# Fitting a three-helix minibinder to a SUKH-3 immunity protein

The starting design is a 76-residue minibinder whose three helices gather around a helix of its target, the SUKH-3 immunity protein of an Actinomycetes toxin-antitoxin system. All structures and binding outcomes here are computer predictions, not measurements.

Target: MSEQILRTSHYIAATADELRAAGPAAKVAAAIDQRVLFPHRGEAHLKPERLVFTGWDGDADVTVHRSEVTAVAREFTGLYGRFLGGGSKEWGAPIVLTLTEGAQVYALFDHRAFLEKTDNPDWERELRAWLG

Starting design: SMTPLERYERIEHIKALFAEAIEENNKANKENPFTLRQQFELKRMAAEAVKYFTDEELNELEGLLEKIIARMKAAQ

In silico complex, binder last:
Amino acid sequence: MSEQILRTSHYIAATADELRAAGPAAKVAAAIDQRVLFPHRGEAHLKPERLVFTGWDGDADVTVHRSEVTAVAREFTGLYGRFLGGGSKEWGAPIVLTLTEGAQVYALFDHRAFLEKTDNPDWERELRAWLG
Amino acid sequence: SMTPLERYERIEHIKALFAEAIEENNKANKENPFTLRQQFELKRMAAEAVKYFTDEELNELEGLLEKIIARMKAAQ
Repeated sequence: MSEQILRTSHYIAATADELRAAGPAAKVAAAIDQRVLFPHRGEAHLKPERLVFTGWDGDADVTVHRSEVTAVAREFTGLYGRFLGGGSKEWGAPIVLTLTEGAQVYALFDHRAFLEKTDNPDWERELRAWLG
Repeated sequence: SMTPLERYERIEHIKALFAEAIEENNKANKENPFTLRQQFELKRMAAEAVKYFTDEELNELEGLLEKIIARMKAAQ
């Protein structure tokens, strides 16, 4: 509880299972607004031993312990590729966290209104250092 | 289940919502609007896809488009 916050930002996220379960209606809508594919949103807090996603299920937070993370990537995949209608902020490659049992979390991290760039490249670098 | 006429009317309504969502996105996102080619391709894709949707999928798509439109309008 006294653990220092190393990085924080807004996030939207989905698990690989949730992306896999997205039906054709969600995929058609996502061509206009990719955020429909990401049901979870809130604040992400990176701490020395854990990554906390606030508000994952309403008021419930999800904690991913550092020991549970086996890989970090920033890449488009078969579950989340480039979309034709890329909007002004064309979603860059998501951060993909791979967990010990093979579950994956896809996340997009954004700066607050006072910052001019997306955070995903910085988050990739920080998360890779975090894993050591 | 929907009659053939009801299904046709639902699909025409969804096509109209899809076009409205594109327009509202372009208003909310003036720095990178959909180009005319992208708009044509998006509308054609949606029209083809909905031919094969179940009633439940049509209802889901309608709801998602309404939410997109509302969010884009709120961002303006």

Binder helix 1 covers the target's Val28 and Ile32, while helix 2 reaches Val28, Ala31 and the loop residue Leu84. Helix 3 runs along the target from Pro24 to Val36, passing the charged Asp33 and Arg35.

Each mutant is compared with the reference, the best design so far, which is initially the starting design. All mutations are in the binder, and they carry forward only when a mutant becomes the reference.

## 1. L42Y+L64K

Binder Leu42 rests on target Ala31 and Leu84, and binder Leu64 on target Ala26 and Ala29. With both replaced, predicted affinity decreases sharply.

The mutant cannot be placed reliably on the target. A bulky tyrosine and a charged lysine may each suit these nonpolar patches poorly, but their effects cannot be separated.

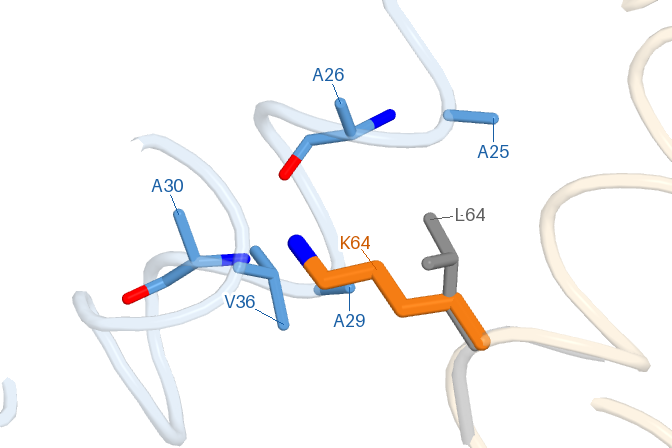
L64K, overlaid on the starting pose near target Ala26, Ala29 and Val36, with the old side chain gray, the new one orange and target residues blue. Dashes in these pictures mark polar contacts in a single prediction; the text counts only contacts that most of the models share.

## 2. F34L+A46V

Phe34, in a binder loop, lies against target Ile32 and Gly85, while Ala46 in helix 2 grazes target Val28. Computed binding stays about the same.

Leu34 loses the ring's contacts and only brushes target Phe114, and Val46 remains peripheral. Other contacts shift both ways, perhaps balancing out.

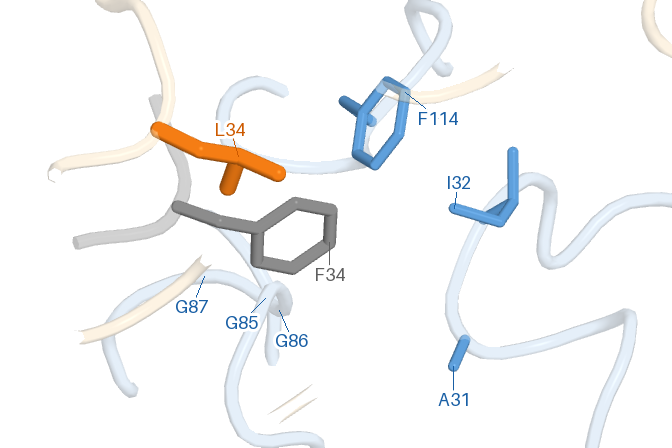
F34L beside target Ile32, Gly85 and Phe114.

## 3. F53M+R71D+M72L

Binder loop residue Phe53 covers target Pro24 and Ala25. In helix 3, Arg71 forms a salt bridge with target Asp33 but presses against the like-charged Arg35, and Met72 touches that same aspartate. The three mutations are predicted to strengthen binding, and this mutant becomes the reference.

Met53 now meets target Pro24 and Val28, while Leu72 has no consistent partner. Asp71 removes the positive charge beside target Arg35, though it puts a negative one near Asp33. Relieved repulsion or methionine's flexible fit could explain the gain, but neither is tested alone.

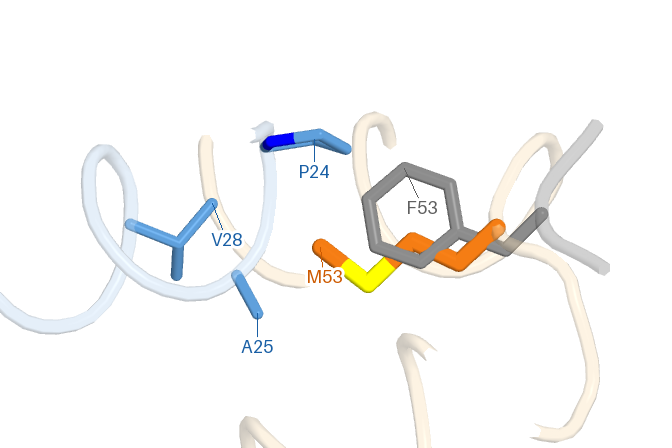
F53M with target Pro24, Ala25 and Val28.

## 4. Q38H

In the reference, Gln38 of helix 2 skims target Leu84 and Gly85. Histidine leaves predicted affinity essentially unchanged.

His38 sits against target Gly85 and hydrogen-bonds to its backbone. Such a bond may only repay the cost of displacing water.

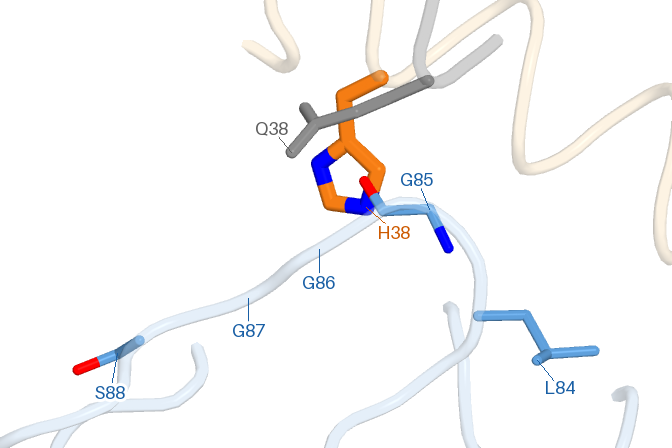
Q38H beside the target loop from Leu84 to Ser88.

## 5. E60L

Glu60 in binder helix 3 contacts target Ala25. With leucine there, computed binding holds steady.

Leu60 touches the same alanine, whose small surface may already be adequately covered by glutamate's carbon chain.

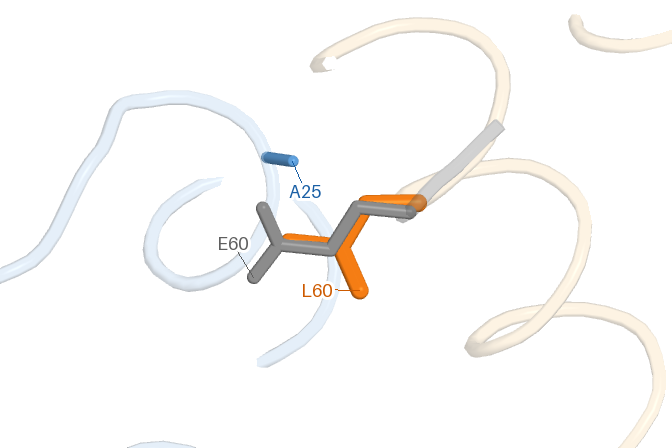
E60L next to target Ala25.

## 6. A21G+I68T

Ala21 in binder helix 1 meets target Ile32, and Ile68 in helix 3 lies over target Ala29 and Asp33. The pair makes little difference to predicted affinity.

Gly21 nearly loses its contact, while Thr68 hydrogen-bonds to target Asp33. Binder Asn25 and Asn29 also engage target Phe114 and Leu115, possibly offsetting the lost packing.

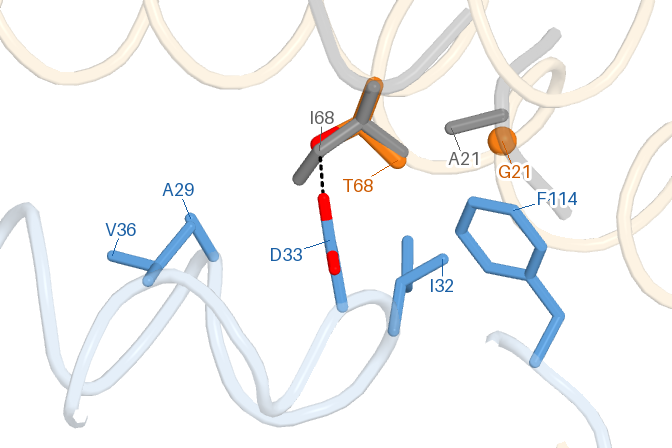
I68T and A21G around target Ala29, Ile32 and Asp33.

## 7. R37L

Arg37 in binder helix 2 has no lasting contact with the target. Leucine is predicted neither to strengthen nor to weaken binding appreciably.

Leu37 finds no partner either, which probably explains why the lost charge matters so little.

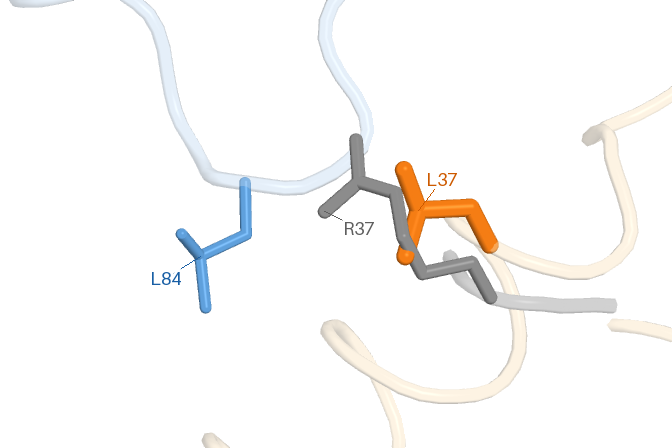
R37L with target Leu84.

## 8. F18Y+N25R+M53L

In binder helix 1, Phe18 covers target Val28 and Ile32, while Asn25 has no regular partner. Binder Met53 spans target Pro24 and Val28. Computed binding hardly moves.

Tyr18 keeps the ring's contacts and adds a hydrogen bond to the backbone of target Val28, and Arg25 reaches target Phe114. However, binder Leu53 and Met45 no longer rest on that valine, so gains and losses may cancel.

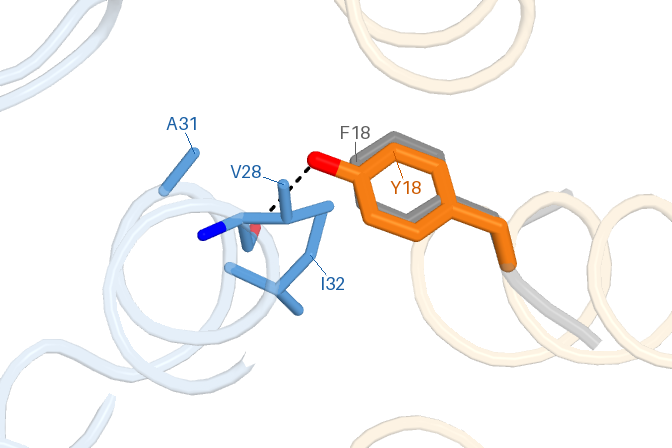
F18Y with target Val28, Ala31 and Ile32.

## 9. E57W

Glu57, early in binder helix 3, leans on target Pro24. Predicted affinity is much the same with tryptophan.

Trp57 touches only that proline, suggesting that this edge of the site offers a large ring little extra surface.

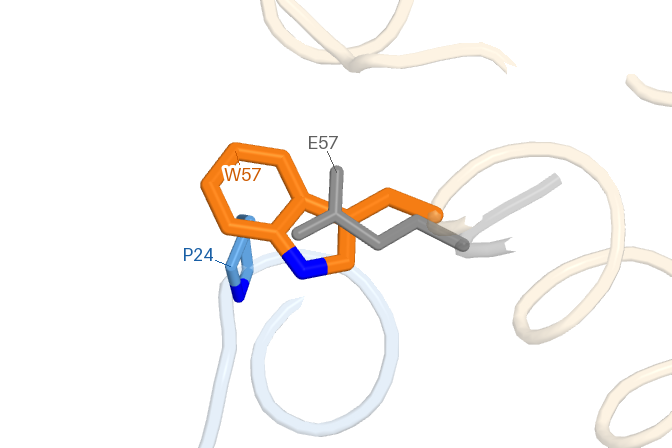
E57W beside target Pro24.

## 10. N25K+E41A

Binder Asn25 lacks a stable contact, and Glu41 in helix 2 just reaches target Leu84. Predicted affinity increases, and both mutations join the reference.

Lys25 lies along target Ile32 and Phe114, hydrogen-bonds to the Ile32 backbone and forms a salt bridge with Glu116. Its nonpolar stem and charged tip seem well matched to this mixed surface, where the arginine of mutant 8 makes neither polar contact. Ala41 stays marginal, so lysine is the more visible explanation, but removing the glutamate could also contribute.

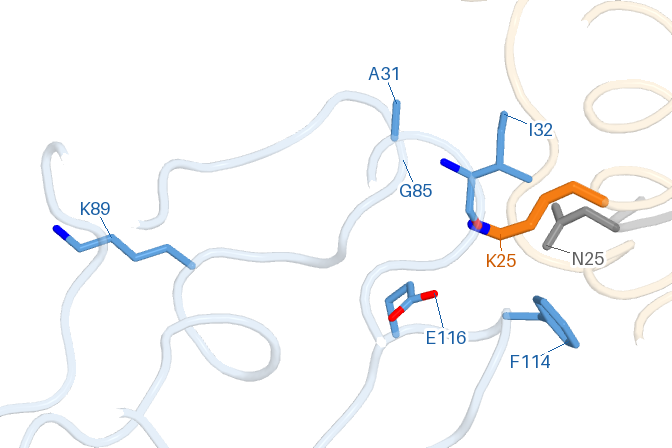
N25K among target Ile32, Phe114 and Glu116.

## 11. E57Q+D71E

Binder Glu57 touches target Pro24. Binder Asp71 by now forms a salt bridge with target Arg35 and contacts Phe114, while remaining near Asp33. These mutations leave computed binding about level.

Both new residues keep the old contacts. Apparently, neither the charge at position 57 nor the acid's length at 71 is critical.

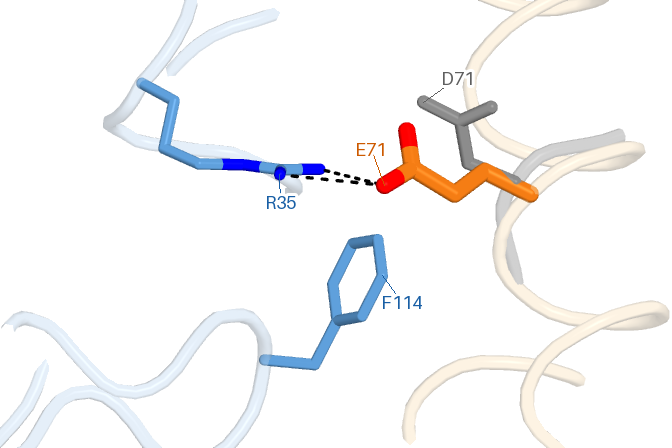
D71E with target Arg35 and Phe114.

## 12. A28V

Ala28, at the end of binder helix 1, lightly touches target Phe114 and Leu115. Computed binding goes up with valine, and the mutant becomes the reference.

Val28 also touches them only lightly, so the contacts do not explain the gain. A little more nonpolar bulk near this hydrophobic loop may help.

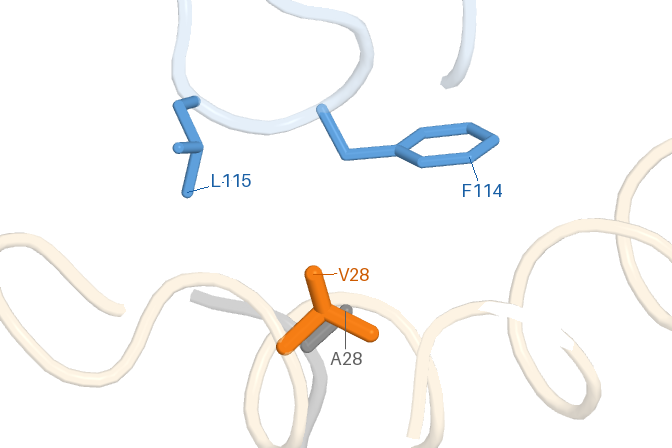
A28V near target Phe114 and Leu115.

## 13. F34Q+L72Y

Binder Phe34 sits on target Gly85, and binder Leu72 now rests on target Phe114. The double mutation is predicted to weaken binding, so the reference stands.

Gln34 only skims target Gly85 and Glu116. Tyr72 meets target Asp33 and Phe114 and hydrogen-bonds to the Ile32 backbone, but binder Lys25 and Ile68 each lose some packing. Since leucine is tolerated at 34 in mutant 2, polarity there or crowding by tyrosine seems a likelier cause than losing the phenyl ring itself.

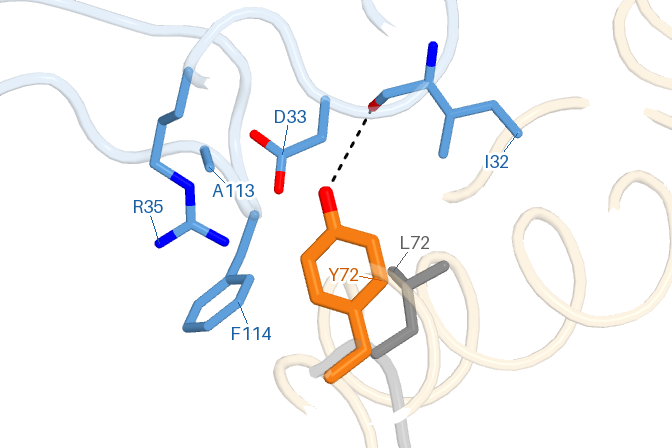
L72Y among target Ile32, Asp33 and Phe114.

## 14. R10K+R44Q+N59D

Arg10, Arg44 and Asn59 lie in binder helices 1, 2 and 3, and none holds a target contact. Predicted affinity shows no real change.

Their replacements also stay clear of the target, consistent with positions that contribute little to the interface.

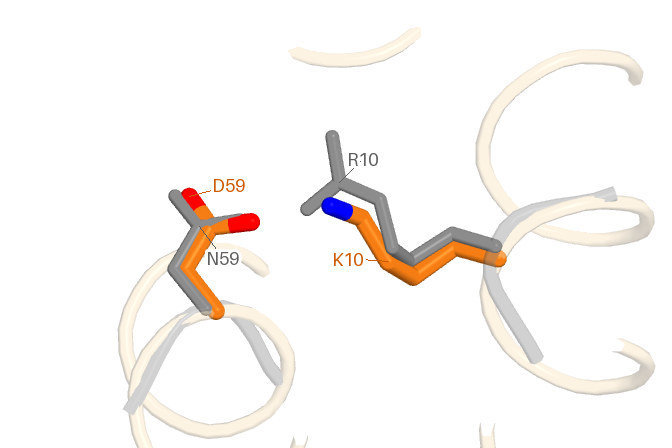
R10K and N59D, with no target residue near enough to draw.

## 15. F18L

Binder Phe18 lies across target Val28 and Ile32. Shrinking it to leucine leaves computed binding roughly where it is.

Leu18 keeps only the contact with target Ile32. Together with the tyrosine in mutant 8, this suggests that several sizeable hydrophobic shapes can serve here.

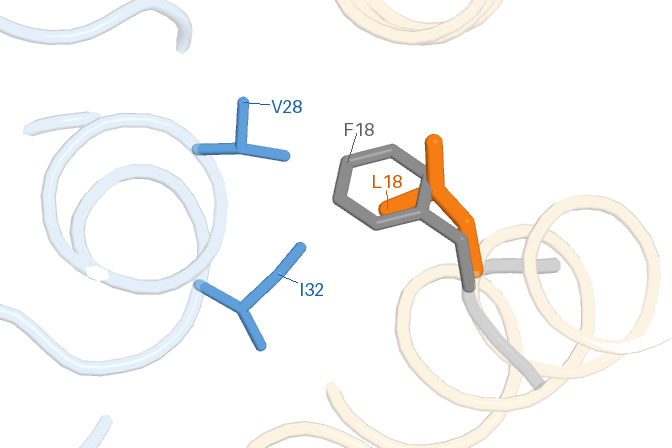
F18L with target Val28 and Ile32.

## 16. E31M+L61Y+L72H

Binder loop residue Glu31 forms a salt bridge with target Lys117. In helix 3, Leu61 nestles among target Ala25, Val28 and Ala29, and Leu72 meets target Phe114. Predicted affinity decreases, and the mutations are dropped.

Met31 loses the salt bridge and merely brushes target Leu115. Tyr61 keeps leucine's partners and His72 adds target Asp33, but binder Phe18, Ala21 and Lys25 each lose packing. The missing charge pair or crowding by the rings could be responsible.

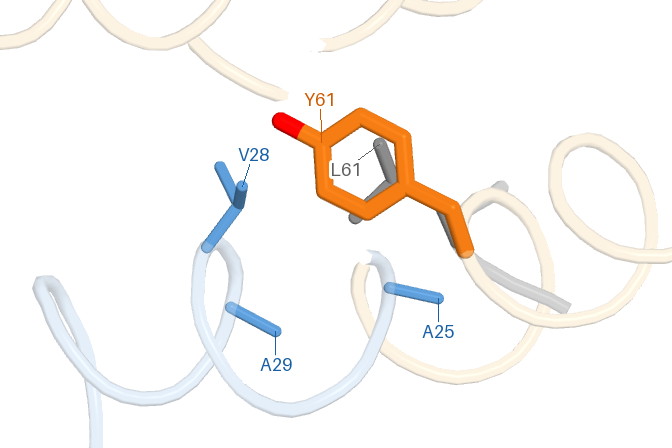
L61Y against target Ala25, Val28 and Ala29.

## What this target wants from a binder

Mutant 12 ranks best overall. It carries N25K+A28V+E41A+F53M+R71D+M72L, has a confidently modelled interface, and is predicted to bind far more strongly than the starting design.

Final design: SMTPLERYERIEHIKALFAEAIEEKNKVNKENPFTLRQQFALKRMAAEAVKYMTDEELNELEGLLEKIIADLKAAQ

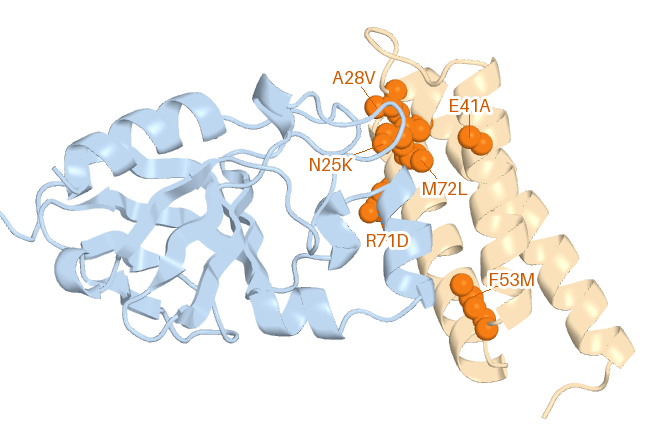
The final complex, with the target pale blue, the binder pale orange and side chains that differ from the start as orange spheres.

The predictions favor a nonpolar cover over the target helix from Pro24 to Val36, supplied by binder Phe18, Ala21, Met45, Met53, Leu61, Leu64 and Ile68. Binder Phe34 and Leu42 extend it to target Gly85 and Leu84.

At the target loop from Phe114 to Lys117, they favor mixed chemistry. Binder Lys25 pairs with target Glu116, binder Glu31 pairs with target Lys117, and binder Asn29 hydrogen-bonds to the loop's backbone. The binder's nonpolar Leu72 and Val28 sit nearby, A28V being the only gain isolated by a single mutation. Either acid serves at binder position 71, facing target Arg35.

Extra hydrophobicity at binder positions 37, 57 and 60 brings no predicted benefit, and a new hydrogen bond does not guarantee one. The combinations to avoid put tyrosine or lysine in place of interface leucines (42, 61, 64 and 72), in some cases while making position 34 polar or removing the charge at 31. These mutations come in groups, so the predicted losses cannot be assigned to any one of them.